A minibinder for a putative quinol monooxygenase from Vibrio

This site on a putative quinol monooxygenase from Vibrio posed a problem of mixed chemistry. Hydrophobic side chains from its helices and a neighbouring strand lay among charged groups and the exposed backbone of a loop, so a partner had to cover nonpolar surface while accommodating polar atoms that would otherwise bond to water. All structures and effects on binding were computed with a model, not measured.

The target sequence: MSNINIIATLHTSAFSKESVRTAMKTVESLSRLEDGCIKYDLYEISEEFKGLPSTGGDFLVIETWKDQESLDRHAKSEHFLNLVSKFNEEELKITVQIINKLK

The starting 93-residue minibinder: SEEEEEEEEITAFSYIHLVREMKRLLRRYLEQKKKKEEIIEGLKEIFKRRGLDVIELDLEEKSREDGSVDIHVFARLKGGEELKMRFFFRRRQ

The binder began by presenting its first helix and third strand. From the helix, Ile16 rested against target Phe80, Val84 and Ile94, while Arg20 and Lys23 hydrogen-bonded to target backbone. The strand ran past target Lys76, Glu78, Leu81, Asn82 and Ser85. Each design was made from the best one so far, the template, and compared with it.

The first design changed binder leucine 83 to phenylalanine and lysine 84 to arginine, and it scored below the template. On the strand, Phe83 met the same target residues as the leucine had, Lys76 and Leu81, whereas Arg84 only grazed target Glu78, against which the lysine had packed. New hydrogen bonds from binder Lys23 and Arg27 to target Asn88 evidently did not compensate.

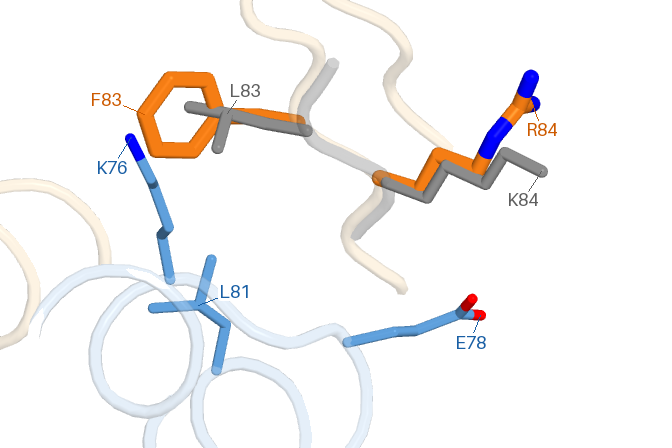
Binder leucine 83 to phenylalanine and lysine 84 to arginine, with old side chains in gray, new ones in orange, and target Lys76, Glu78 and Leu81 in blue. The close-ups each come from a single predicted structure, whose polar contacts are dashed; the discussion ignores those that don't recur across predictions.

Changing arginine 20 to glutamate and leucine 83 to glutamine was predicted to impair binding severely. The binder could no longer be placed reliably. Its Arg20 had bonded to the backbone of target Phe87 and Leu92 and lain against Glu89, so a carboxylate there probably lost those bonds and faced a like charge. Glutamine may also have been a poor partner for target Leu81.

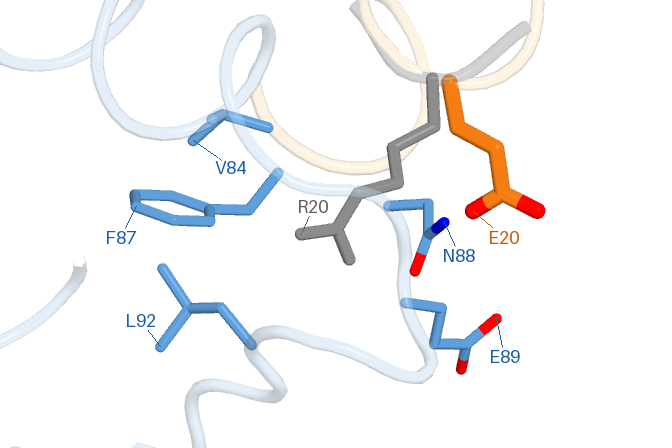
Binder arginine 20 to glutamate, overlaid on the template's pose beside target Val84, Phe87, Glu89 and Leu92.

Valine 19 to histidine with arginine 20 to tyrosine, both in the first helix, scored far below the template. No dependable arrangement emerged. Binder Val19 had fitted against target Leu81, Val84 and Ser85, where a larger polar ring might have been hard to house, and a rigid tyrosine was unlikely to reproduce arginine's bonds to the target loop.

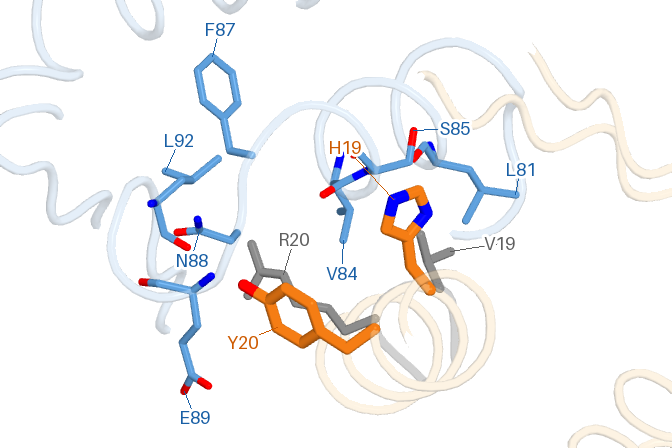
Binder valine 19 to histidine and arginine 20 to tyrosine, overlaid on the template's pose near target Leu81, Val84, Ser85, Phe87 and Leu92.

Valine 19 to leucine, paired with lysine 84 to arginine, was expected to reduce affinity greatly. The leucine kept the valine's partners, but binder Arg20 lost its packing against target Val84, and binder Arg84 made only glancing contacts. The longer side chain may have crowded the helix, although its effect could not be separated from the change on the strand.

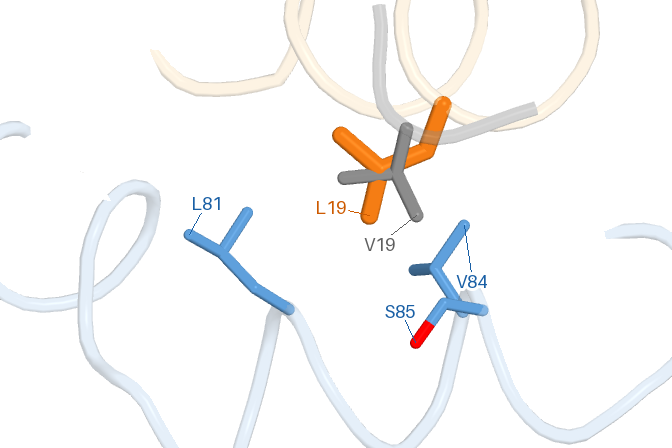
Binder valine 19 to leucine, with target Leu81, Val84 and Ser85.

Weaker binding was predicted for arginine 20 to glutamine with arginine 49 to glutamate. Binder Gln20 still touched target Glu89 but gave up Val84 and the bonds to the loop backbone, suggesting that it was too short to reach them. Position 49, in the binder's second helix, had no stable contact with the target before or after.

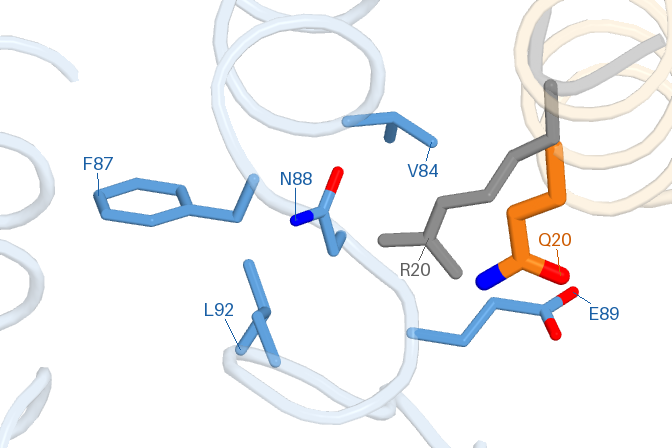
Binder arginine 20 to glutamine, with target Val84, Phe87, Glu89 and Leu92.

The design carrying lysine 23 to glutamate and phenylalanine 87 to methionine scored far below the template. Its position on the target was uncertain. Both original binder residues had leaned on target Ser85, one from the helix and one from the strand, and the lysine had donated a hydrogen bond to its backbone. A charged glutamate cannot do that, which may have been part of the problem.

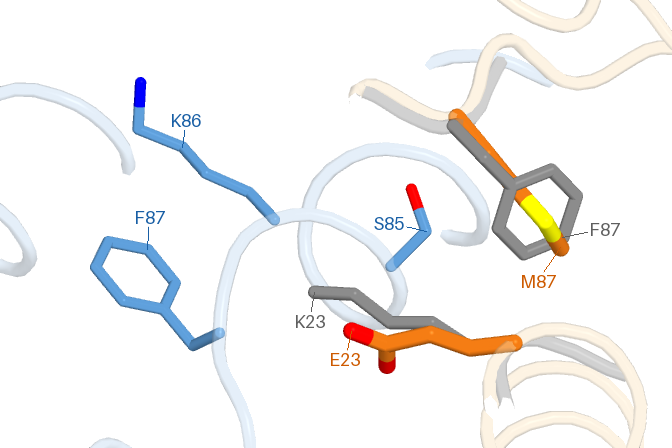
Binder lysine 23 to glutamate and phenylalanine 87 to methionine, overlaid on the template's pose by target Ser85, Lys86 and Phe87.

Isoleucine 10 to alanine and arginine 86 to tyrosine were together predicted to impair binding. Binder Tyr86 preserved the strand's backbone bonds to target Asn82 and Ser85 and added a hydrogen bond to Glu78. Against that gain, the binder loop at position 10 lost a faint contact with target Asp72, binder Val19 left target Leu81, and binder Lys84 left target Glu78.

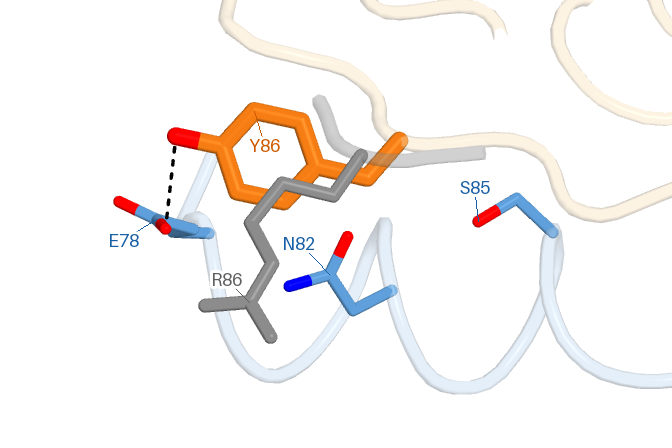
Binder arginine 86 to tyrosine, with target Glu78, Asn82 and Ser85.

A large drop in affinity was expected from lysine 23 to methionine with glutamate 81 to arginine. Binder Met23 lay along target Ser85, Phe87 and Asn88 but made no hydrogen bond to their backbone. On the strand, Arg81 put a positive charge beside target Lys76, where the glutamate had formed a salt bridge. Either change could have been costly.

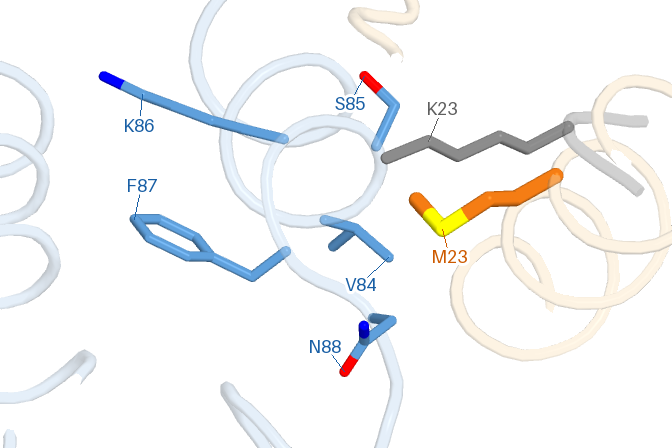
Binder lysine 23 to methionine, with target Ser85, Phe87 and Asn88.

Glutamate 6 to lysine and phenylalanine 13 to aspartate were together predicted to improve binding, and this design became the template. The substituted residues offered little explanation: loop position 6 had no lasting target contact, and Asp13 in the helix only brushed target Val96, against which the ring had packed. Elsewhere, binder Tyr15 gained contact with target Leu81. Binder Lys23 and Arg27 also bonded to target Asn88, but those bonds had appeared in poorer designs too.

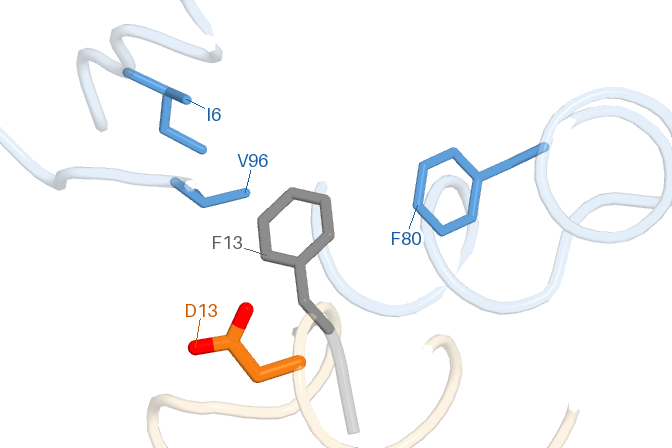
Binder phenylalanine 13 to aspartate, with target Ile6, Phe80 and Val96.

Arginine 27 to lysine with phenylalanine 87 to serine scored far below the new template. Binder Ser87 formed a hydrogen bond to target Ser85, but the ring's packing was gone, and binder Met85 shifted from target Leu81 to Ser85. In the helix, positions 23 and 27 both lost their bonds to target Asn88. The new polar contact seemed a poor exchange for these losses.

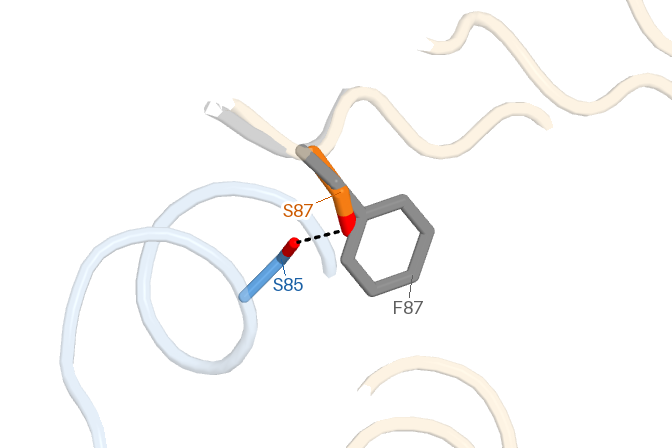
Binder phenylalanine 87 to serine, with target Ser85.

Changing isoleucine 16 to valine and phenylalanine 87 to leucine was predicted to weaken binding sharply. There was no trustworthy complex to inspect. Both substitutions kept a hydrophobic side chain but made it smaller, so the binder may have needed the full volume against target Phe80, Val84 and Ile94, against target Ser85, or at both places.

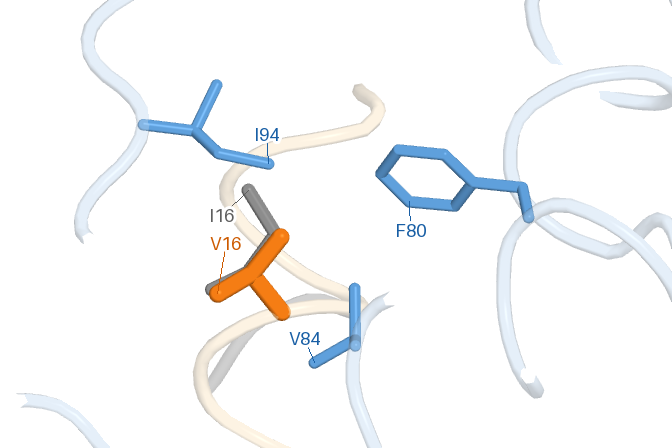
Binder isoleucine 16 to valine, with target Phe80, Val84 and Ile94.

Glutamate 9 to arginine, combined with glutamate 81 to asparagine, was expected to reduce affinity. Loop position 9 remained in marginal contact with target Gln68. Binder Asn81 stayed against target Lys76 but, being neutral, could not keep the salt bridge, a plausible source of the decline. The bonds to target Asn88 and the contact between binder Tyr15 and target Leu81 also disappeared.

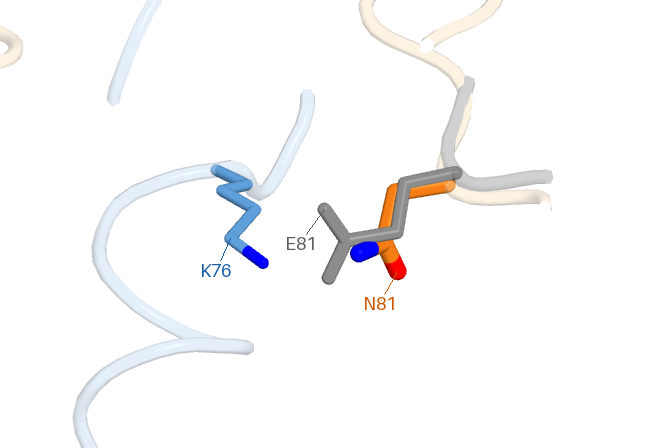
Binder glutamate 81 to asparagine, with target Lys76.

With tyrosine 15 changed to aspartate and leucine 83 to lysine, predicted binding was greatly impaired. The binder found no convincing placement. Its Tyr15 and Leu83 had both covered target Lys76 and Leu81, with the tyrosine also reaching Ala75. Charged replacements presumably suited neither that leucine nor the hydrocarbon stem of the target's lysine.

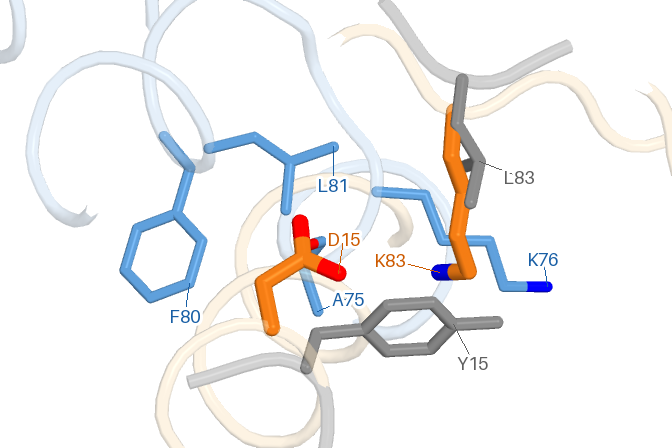
Binder tyrosine 15 to aspartate and leucine 83 to lysine, overlaid on the template's pose near target Ala75, Lys76, Phe80 and Leu81.

The combination of glutamate 9 to methionine and arginine 86 to tyrosine scored below the template. Binder Met9 merely skimmed target Val96 and Ile98. Binder Tyr86 again bonded to target Glu78, this time losing the backbone bond and packing with Asn82. Tyrosine here had now accompanied two declines, which suggested a poor fit, though it was not tested alone.

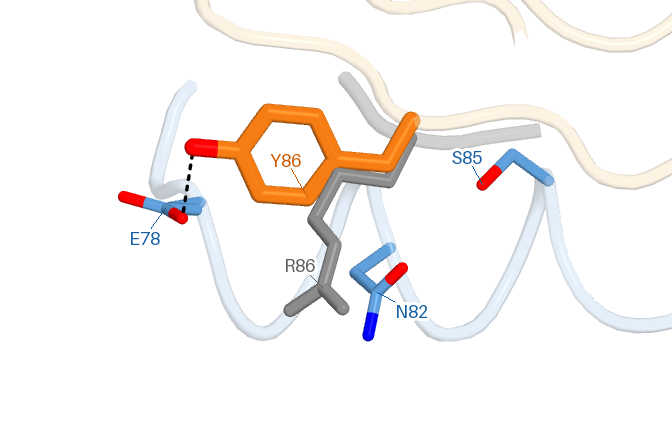
Binder arginine 86 to tyrosine, beside target Glu78, Asn82 and Ser85.

Much lower affinity was expected for lysine 23 to threonine with methionine 85 to leucine. Binder Lys23 had bonded to target Asn88 and to the backbone of Ser85 and Lys86, whereas the short threonine hardly reached Ser85. Binder Leu85 retained contact with target Leu81, but nearby binder Leu83 lost it. Lost reach on the helix and disturbed packing on the strand may both have contributed.

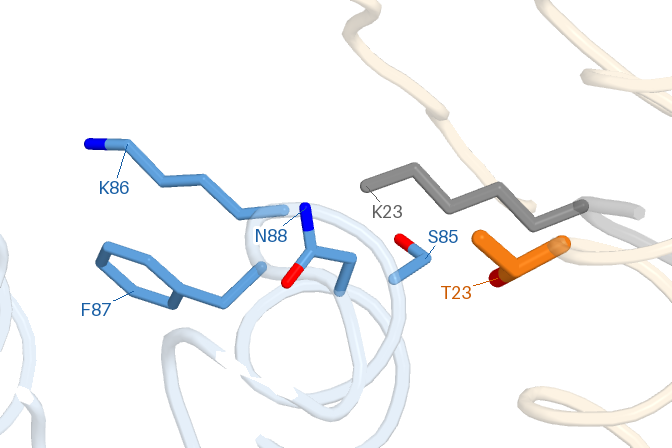
Binder lysine 23 to threonine, with target Ser85, Lys86, Phe87 and Asn88.

Alanine 12 to proline with glutamate 81 to aspartate was expected to enhance affinity, and both substitutions were carried forward. Binder Ala12 had scarcely met target Ala75 and Phe80, but the proline ring settled against both and against Leu71. Proline is often tolerated near the start of a helix, as here, and probably filled a hydrophobic gap. Binder Asp81 kept the salt bridge to target Lys76, and binder Ile10 gained contact with target Ile98. Each substitution's share of the gain remained unknown.

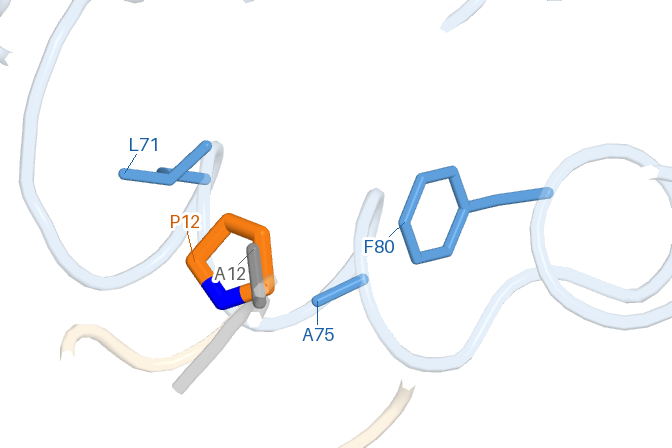
Binder alanine 12 to proline, with target Leu71, Ala75 and Phe80.

Changing lysine 23 to glutamine and arginine 86 to asparagine was predicted to strengthen binding, making this design the template. Binder Gln23 bonded to the backbone of target Ser85 and Phe87, as the lysine had in the preceding template, and added packing against Asn88. A donor of sufficient length thus seemed to matter more than a positive charge. Binder Asn86 gave up a salt bridge with target Glu78 but kept its backbone bonds to Asn82 and Ser85 and its packing against Asn82.

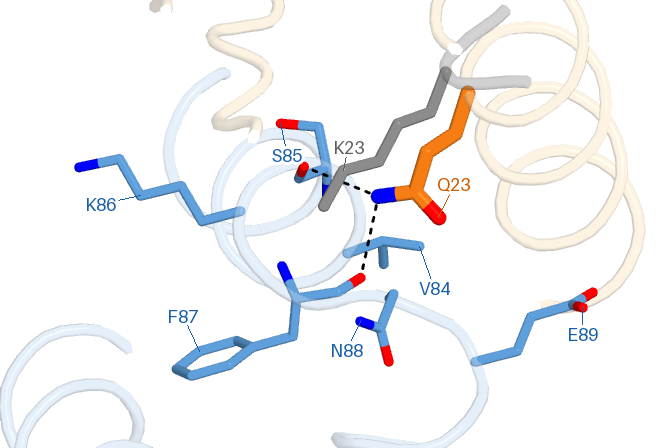
Binder lysine 23 to glutamine, with target Ser85, Phe87 and Asn88.

Isoleucine 16 to alanine with arginine 20 to lysine scored far below that template. Binder Ala16 retained target Val84 but no longer reached Phe80 or Ile94, probably leaving a cavity. Binder Lys20 still bonded to the backbone of target Val84 and Phe87 but missed Leu92. Farther away, binder Ile10 came off target Val96 and Ile98, and binder Thr11 lost its hydrogen bond to target Asp72.

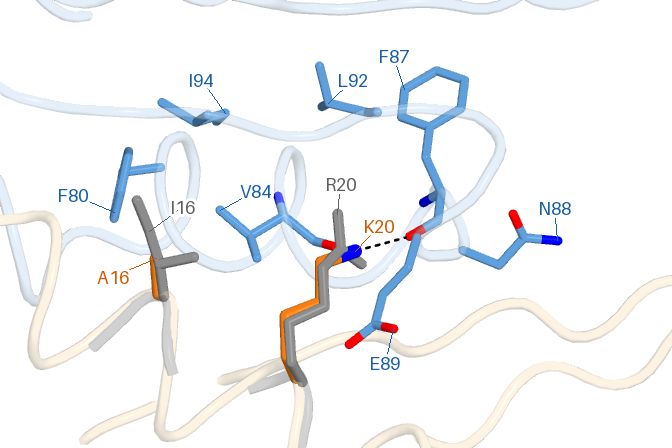
Binder isoleucine 16 to alanine and arginine 20 to lysine, with target Phe80, Val84, Phe87, Leu92 and Ile94.

The best design overall therefore carried Lys6, Pro12, Asp13, Gln23, Asp81 and Asn86. It scored far above the starting binder, and its interface was predicted with confidence.

Its sequence: SEEEEKEEEITPDSYIHLVREMQRLLRRYLEQKKKKEEIIEGLKEIFKRRGLDVIELDLEEKSREDGSVDIHVFARLKGGDELKMNFFFRRRQ

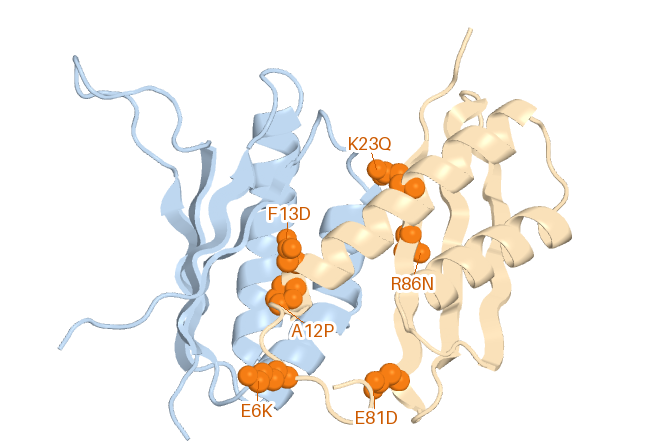
The whole final complex, with the target in pale blue, the binder in pale orange, and side chains that differ from the start as orange spheres.

Because substitutions came in pairs, the preferences at single positions remained inferences. The predictions favored a binder helix with a closely fitted hydrophobic face: proline at 12 against target Leu71, Ala75 and Phe80, tyrosine at 15 over target Lys76 and Leu81, isoleucine at 16 against target Phe80, Val84 and Ile94, and a compact valine at 19. Beside that face they favored long hydrogen-bond donors for the target backbone, with arginine at 20 and glutamine or lysine at 23.

On the binder strand, the predictions favored an acidic residue at 81 opposite target Lys76, leucine at 83 and methionine at 85 over target Leu81, and phenylalanine at 87 against target Ser85. Asparagine sufficed at 86, where the backbone supplied the hydrogen bonds. The changes to avoid, on these predictions, were shrinking 16 or 87, enlarging 19, replacing Arg20, putting a short or non-donating side chain at 23, removing the negative charge at 81, placing tyrosine at 86, and introducing charged or strongly polar residues at 15 and 83.